# Shaping a nanobody against a STAS/SEC14 domain protein

The target is a STAS/SEC14 domain-containing protein from a Methylocystaceae bacterium, and the sequence here may be just one domain of it. The site spans several strands, nearby loops and a helix near the C-terminus.

Target sequence: MIILDTDFAPWEGERPTGRVQFSVYDEQVLKYNISGCVDKTLLDVYGSIHEPALQKIKQNGGSWYALFVFKNVTEVTDEALDAIYHYLTALKEKQLLSQYSALVFPNEITISKDKQLAFIECFNKAGASCKSFDRESVALDWLFSCSLS

Starting nanobody: QVQLVESGGGLVQAGDSLRLACAASGITIIRYRTGWFRQAPGKEREYIARIGIFGGRTYYADSVKGRYTISRDNAKNTAYLQMNSLKPEDTANYYCAAGKYGFNGEDESEYDYWGQGTQVTVSS

Structure prediction before any mutation:
Amino acid sequence: MIILDTDFAPWEGERPTGRVQFSVYDEQVLKYNISGCVDKTLLDVYGSIHEPALQKIKQNGGSWYALFVFKNVTEVTDEALDAIYHYLTALKEKQLLSQYSALVFPNEITISKDKQLAFIECFNKAGASCKSFDRESVALDWLFSCSLS
Amino acid sequence: QVQLVESGGGLVQAGDSLRLACAASGITIIRYRTGWFRQAPGKEREYIARIGIFGGRTYYADSVKGRYTISRDNAKNTAYLQMNSLKPEDTANYYCAAGKYGFNGEDESEYDYWGQGTQVTVSS
């Protein structure tokens, strides 16, 4: 099982205050726990460890589903949204973009609905079928239904 | 009320085969990871096999790989463990378990429901 964490990524610049942890969850789901400020710096650190990990997972011959849980996210910058979109399109071109992505915005999350919708739009525009949910269990149920088609 | 009921255990000779069944009620088995564990006398319970939720992938502990096959019949809401080429060291109480989503399907703590166990005894 691969567990990756931006807090432990090799990095020589100023470190971000936000954090992304991800691992394989229940065999074919990549689960991401996201917290703090989602800014360009966090995405640069994330990209440095995430794409190599996806290449390794692809070598095992599987397609996968993605589950993004926005735990204690306090901010998402516009620059980060731009960076996310470009990163996702690059992943799509490399055949590393998951086909279905579920985003979990818990009810207590403080980022605006407009930012939540912008996140969803980045995934859909890049070619991942994406929906959002307020609970992880409902998101997983949706991913399971996708796996039946 | 959720219930898992194992069956198919018994006394067999080395080299024999057995098929264990785990009949589920109160849950729909394809929506759960199903695992098989065993406990030999005087030992801790150990993971032996599981079948996952997404795509039904199967996984096996090294001690049983190649000899055991896990499967399920969704219409009967039942999981199975086919055990071939049985050895005396396979003697144990066998438990099925069902769990929701998690990070480590070998970990007992990630299984919410457990059967009562069925005894398998392999004589030499």

All structures and binding outcomes here are computed by a model, not measured. Residues are numbered sequentially along each chain, without an antibody numbering scheme. Every swap is in the binder, and each mutant is built on and compared with the incumbent, the best design so far. The first incumbent is the starting nanobody, which the model cannot place on the target with confidence.

## 1. Mutant R50K

Q: What happens when lysine replaces arginine at position 50 in CDR2?

A: R50K is less likely to bind, by the model, and is dropped. The swap keeps the positive charge but gives up arginine's broad guanidinium group. Neither design has a reliable pose, so contacts cannot explain the difference.

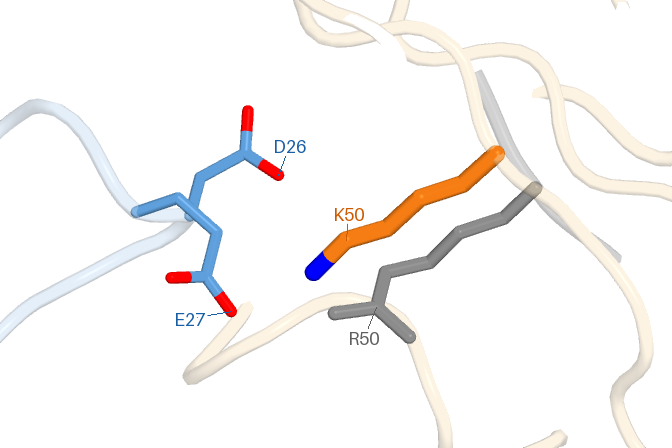
R50K is shown with the old side chain in gray, the new one in orange, and target residues D26 and E27 in blue. Throughout, dashed lines are the polar contacts of just the one model drawn; only those that persist from model to model count as bonds in the text.

## 2. Mutant F54M

Q: How does methionine compare with phenylalanine at position 54 in CDR2?

A: F54M leaves the predicted chance of binding about the same. A flexible hydrophobic chain replaces a rigid hydrophobic ring, and the binder's placement remains uncertain. The starting design stays.

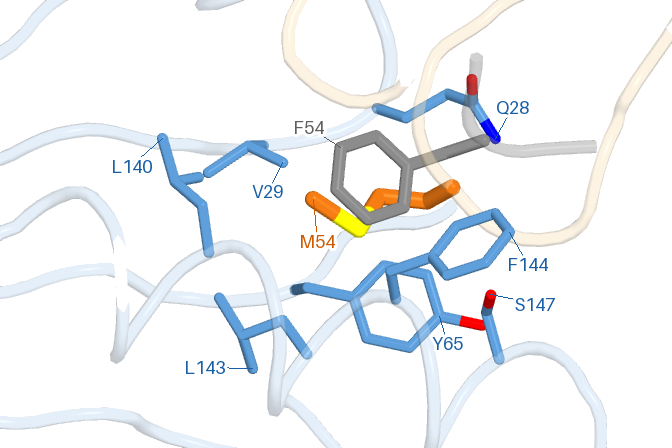
F54M is shown with target residues including V29, Y65, L143 and F144.

## 3. Mutant R57W+Y101D

Q: What comes of tryptophan at 57 in CDR2 together with aspartate at 101 in CDR3?

A: The model rates R57W+Y101D less likely to bind, so neither swap is kept. The pair removes a positive charge and adds a negative one, but with no trustworthy pose before or after, the cause is unclear.

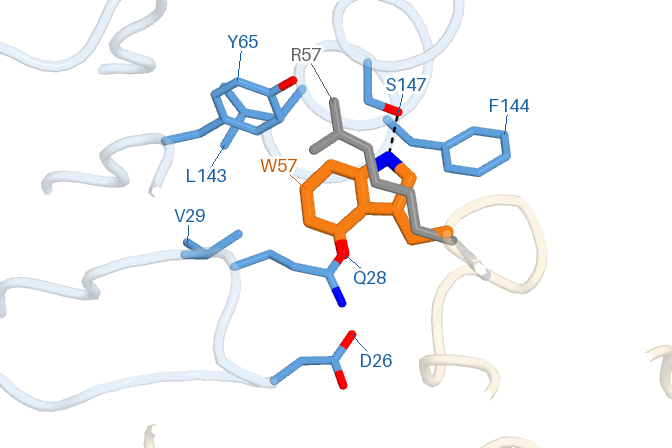
R57W is shown with target D26, Q28 and F144, with the old binder laid onto the new pose.

## 4. Mutant Y101I

Q: What if the tyrosine at 101 becomes isoleucine instead?

A: Y101I is more likely to bind, by the model, and becomes the incumbent. The nanobody now has a credible pose, with its I101 resting against target Y25, V29 and L140. These form a hydrophobic patch where strands meet the helix. A compact, branched hydrocarbon plausibly suits that patch better than a long, hydroxyl-tipped tyrosine or a charged aspartate.

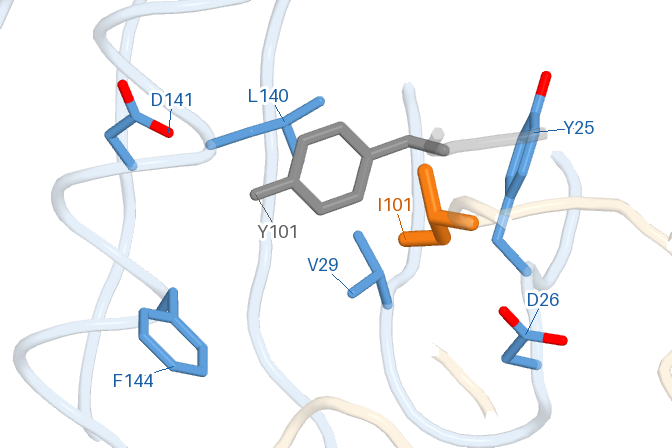
Y101I is shown with target residues including Y25, V29 and L140.

## 5. Mutant F54Q

Q: With I101 in the binder, how does glutamine fare at 54?

A: F54Q makes binding far less likely in the model and is discarded. The incumbent's F54 nestles among target Q28, V29, Y65, L143, F144 and S147, with a backbone hydrogen bond to Q28. The mutant has no dependable pose. Its polar amide is probably costly to bury in such a largely nonpolar pocket.

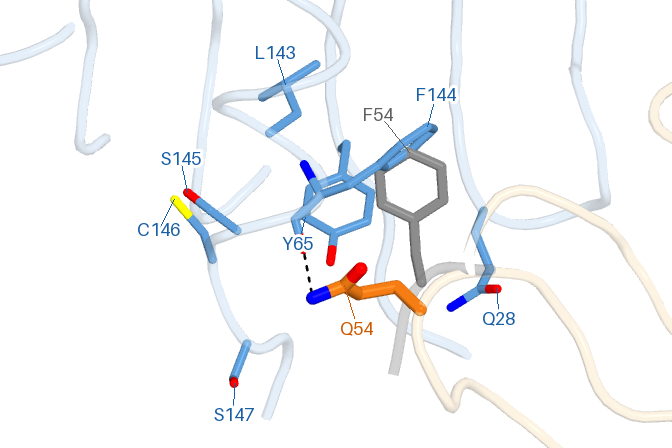
F54Q is shown with target residues including Q28, Y65, L143 and F144.

## 6. Mutant Y59M+G102F

Q: What follows from methionine at 59 in CDR2 and phenylalanine at 102 in CDR3?

A: By the model, Y59M+G102F is far less likely to bind, and the incumbent stands. Before the swaps, binder Y59 leans on target E27, while binder G102 hydrogen-bonds through its backbone to target D26, including a backbone-to-backbone link. Afterward the placement is uncertain. A ring at 102 may crowd that close approach, though losing the tyrosine could also matter.

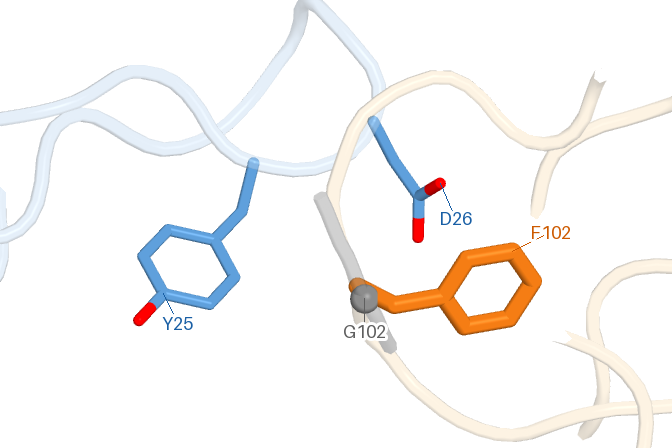
G102F is shown with target Y25 and D26, with the mutant laid onto the earlier design's pose.

## 7. Mutant G52L+F103L

Q: How does the binder respond to leucine at both 52 in CDR2 and 103 in CDR3?

A: G52L+F103L raises the modelled likelihood of binding, and both swaps join Y101I in the incumbent. Binder G52 only grazes target Q28, whereas L52 lies against target D26 and E27. At 103, phenylalanine contacts target M1 and Y25, and leucine contacts I3 and Y25. The gain may come from filling space beside the target's acidic loop, from a better hydrophobic fit at 103, or from both.

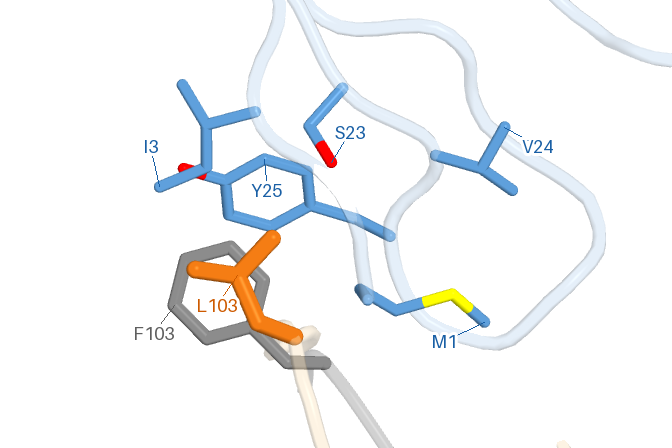
F103L is shown with target M1, I3, S23, V24 and Y25.

## 8. Mutant R31M+G105A

Q: What is the effect of methionine at 31 in CDR1 plus alanine at 105 in CDR3?

A: R31M+G105A is much less likely to bind, according to the model, and is set aside. Binder R31 forms a salt bridge with target D141 and lies against F144, while binder G105 just brushes target D26. The mutant cannot be placed reliably. Methionine has no charge to sustain the bridge, which is a plausible cause, but alanine might also disturb the CDR3 loop.

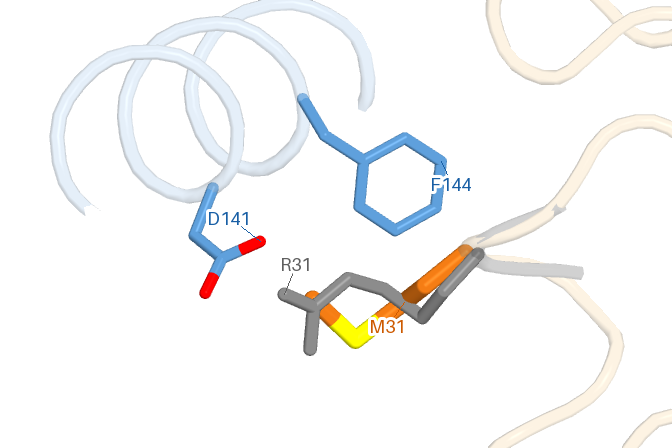
R31M is shown with target D141 and F144.

## 9. Mutant R31K+G102M

Q: What about lysine at 31 combined with methionine at 102?

A: Predicted binding is far less likely for R31K+G102M, so the incumbent stays. No convincing pose remains. Lysine could in principle pair with target D141 as arginine does, though with shorter reach, and methionine adds bulk where the binder's backbone meets target D26. Keeping a positive charge at 31 is not enough in this combination.

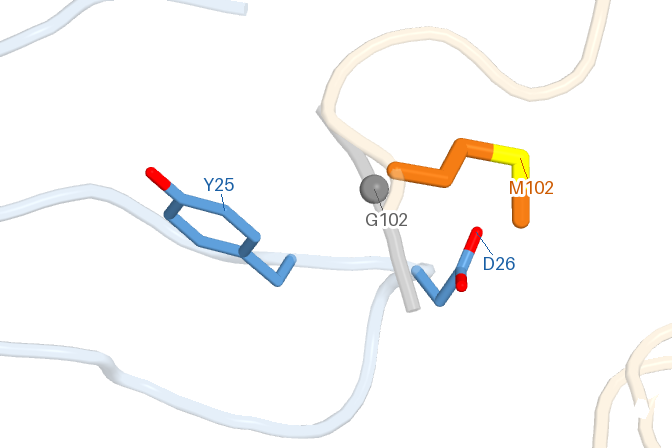
G102M is shown with target Y25 and D26, with the mutant overlaid on the earlier design's pose.

## 10. Mutant F54Q

Q: How does glutamine at 54 fare now that the binder carries L52 and L103?

A: F54Q is again far less likely to bind, by the model, and is rejected. The incumbent's ring still occupies the pocket around target V29, Y65, L143 and F144, and with glutamine the pose becomes uncertain. The added leucines apparently cannot make up for a polar residue here.

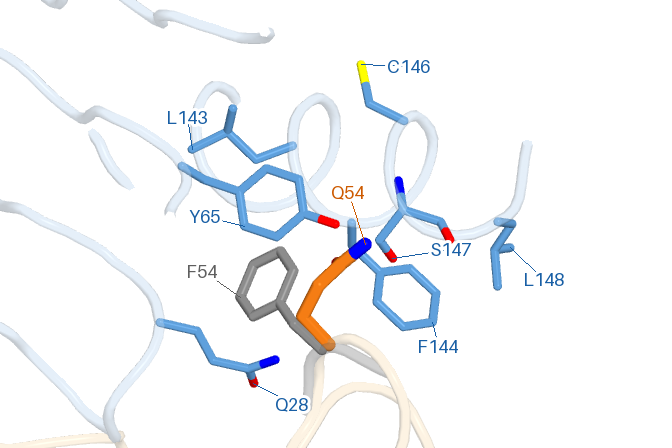
F54Q is shown with target Q28, Y65, L143 and F144, with the mutant laid onto the earlier design's pose.

## 11. Mutant R57S+L103N

Q: What do serine at 57 and asparagine at 103 do?

A: R57S+L103N lowers the predicted chance of binding and is not carried forward. A pose survives, but with lighter contacts. Binder R57 rests on target Q28, which serine hardly reaches. Binder L103 fits against target I3 and Y25, whereas asparagine only skims M1, V24, Y25 and D26. Binder I101 also loses target L140 and picks up D26. Looser packing probably explains the decline, though the swaps' shares cannot be separated.

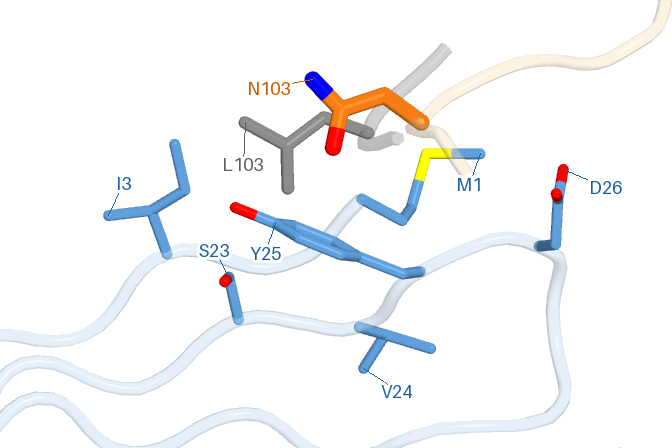
L103N is shown with target residues including M1, I3, Y25 and D26.

## 12. Mutant G102K

Q: What happens when position 102 alone changes, from glycine to lysine?

A: The model finds G102K far less likely to bind, and glycine stays. The incumbent's backbone hydrogen bonds to target D26 give way to an uncertain placement, even though lysine's charge complements aspartate. This suggests that the close approach leaves no room for a side chain, or needs a backbone shape that glycine adopts most easily. Either reading fits the earlier mutants carrying phenylalanine or methionine here.

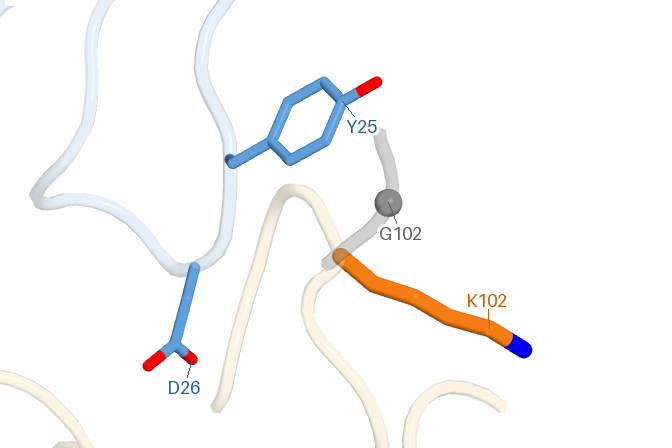
G102K is shown with target Y25 and D26.

## 13. Mutant F54N

Q: How does asparagine, a shorter amide than glutamine, do at 54?

A: F54N is far less likely to bind, by the model, and is dropped. The pose that seats binder F54 between the target's strands and helix is no longer predicted with confidence. Asparagine is probably both too polar and too small to stand in for the ring.

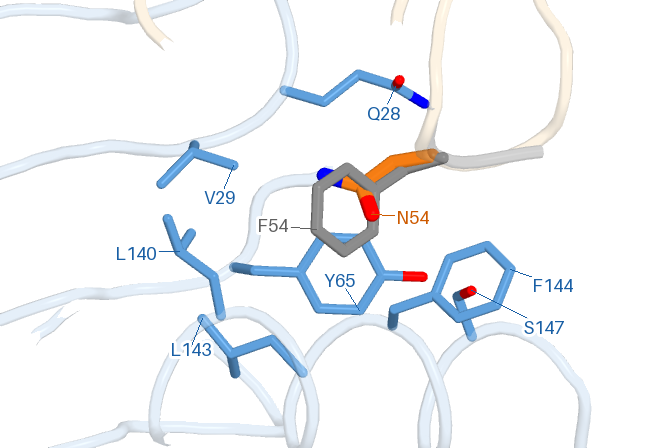
F54N is shown with target V29, Y65, L143 and F144, with the mutant overlaid on the earlier design's pose.

## 14. Mutant R31A+R33G

Q: What if the CDR1 arginines at 31 and 33 become alanine and glycine?

A: With R31A+R33G, the computed likelihood of binding falls sharply, and both arginines are retained. Binder R31 pairs with target D141 and touches F144, while binder R33 lies against target D26 in a salt bridge. The mutant lacks a reliable pose. Losing charge pairing with both helix and loop is a likely reason, although neither swap is tested alone.

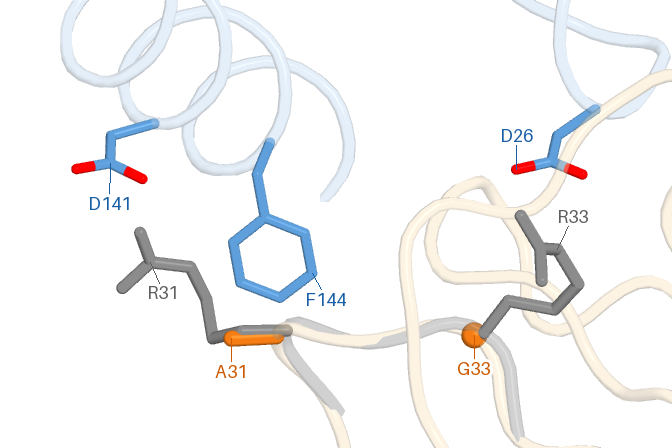
R31A+R33G is shown with target D26, D141 and F144, with the mutant laid onto the earlier design's pose.

## 15. Mutant R31W+G102P

Q: What results from tryptophan at 31 and proline at 102?

A: R31W+G102P is much less likely to bind in the model, leaving the incumbent in place. No clear pose emerges. Tryptophan cannot reproduce arginine's salt bridge to target D141. Proline restricts the backbone and removes its amide hydrogen just where glycine bonds to target D26. Either change could be responsible.

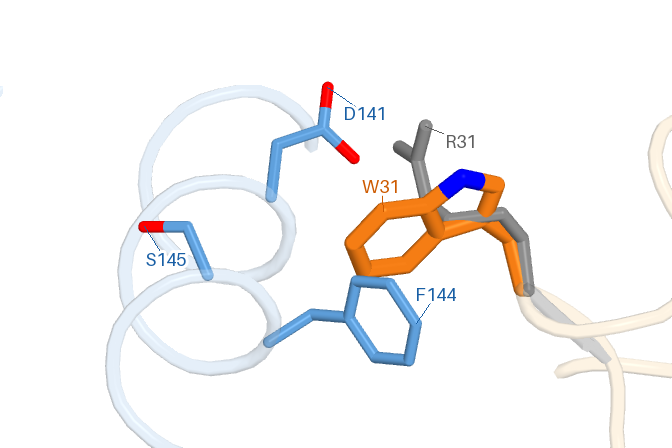
R31W is shown with target D141, F144 and S145.

## 16. Mutant F54L

Q: How does leucine compare with phenylalanine at 54?

A: F54L is about as likely to bind as the incumbent, by the model, so phenylalanine stays. Leucine keeps the backbone hydrogen bond to target Q28 and the packing against V29, Y65, L143 and F144, but not that against Q28 and S147. Elsewhere, binder G55 gains a backbone hydrogen bond to target S147, binder I101 picks up target D26, and binder I53 loses target F144. Set beside the neutral result for methionine and the losses with amides, this suggests that hydrophobicity matters more here than aromaticity.

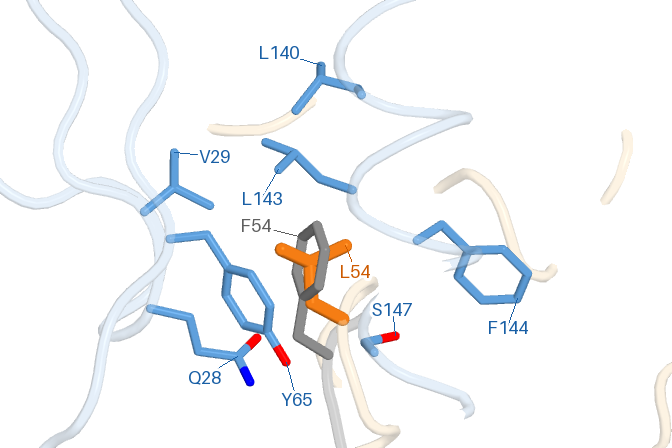
F54L is shown with target residues including Q28, V29, Y65, L143 and F144.

## 17. Mutant G55V

Q: What does valine do in place of the neighboring CDR2 glycine?

A: G55V makes binding far less likely, by the model, and is discarded. Binder G55 has only a glancing contact with target Q28, yet the mutant has no dependable pose. That contact does not explain so large a loss. A branched side chain may strain the turn that presents binder F54.

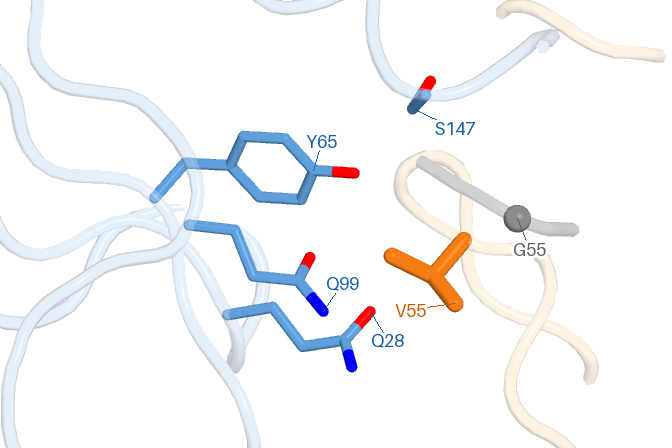
G55V is shown with target Q28, Y65, Q99 and S147.

## 18. Mutant K100R

Q: What happens when arginine replaces lysine at 100 in CDR3?

A: K100R is far more likely to bind, by the model, and becomes the incumbent. Lysine scarcely meets target D26, whereas arginine lies against target L140 and forms a salt bridge with D141. Binder F54 also gains contact with target L140, while binder R50 loses its salt bridge to target E27. The charge is unchanged, so arginine's longer reach and flat guanidinium group probably account for the better engagement of the helix.

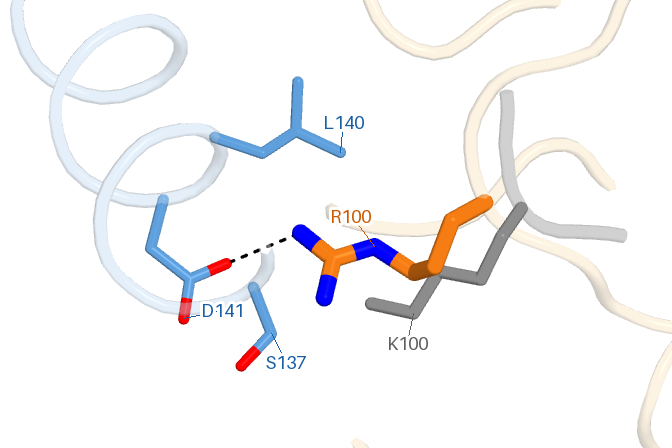
K100R is shown with target S137, L140 and D141.

## The resulting design

The best design is G52L+K100R+Y101I+F103L. By the model, it is far more likely to bind than the starting nanobody, and its interface is predicted with confidence.

Final sequence: QVQLVESGGGLVQAGDSLRLACAASGITIIRYRTGWFRQAPGKEREYIARILIFGGRTYYADSVKGRYTISRDNAKNTAYLQMNSLKPEDTANYYCAAGRIGLNGEDESEYDYWGQGTQVTVSS

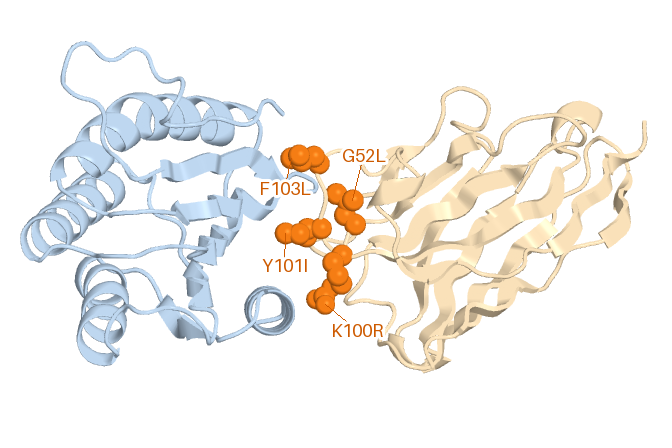
The whole final complex is shown with the target in pale blue, the binder in pale orange, and the side chains that differ from the start as orange spheres.

## What this target wants from a binder

The predictions favor hydrophobic side chains where the target's strands meet its helix. Binder position 54 takes phenylalanine or leucine against target V29, Y65, L143 and F144, and isoleucine at 101 covers target Y25, V29 and L140. Binder I30 and I53 add packing on target F144. Leucines at 52 and 103, favored as a pair, extend the interface to target D26 and E27 and to I3 and Y25, respectively.

Around this core, the predictions favor arginines facing the target's aspartates: binder R31 and R100 at target D141, and binder R33 at target D26. The evidence is clearest for 100, the only one of these changed alone. Glycine is preferred at binder 102, whose backbone bonds to target D26, and at 55.

The changes to avoid, by the model, are polar amides at 54, bulk in place of those glycines, removing the CDR1 arginines together, and putting small polar residues at both 57 and 103. Lysine should not be assumed to do arginine's job simply because their charges match.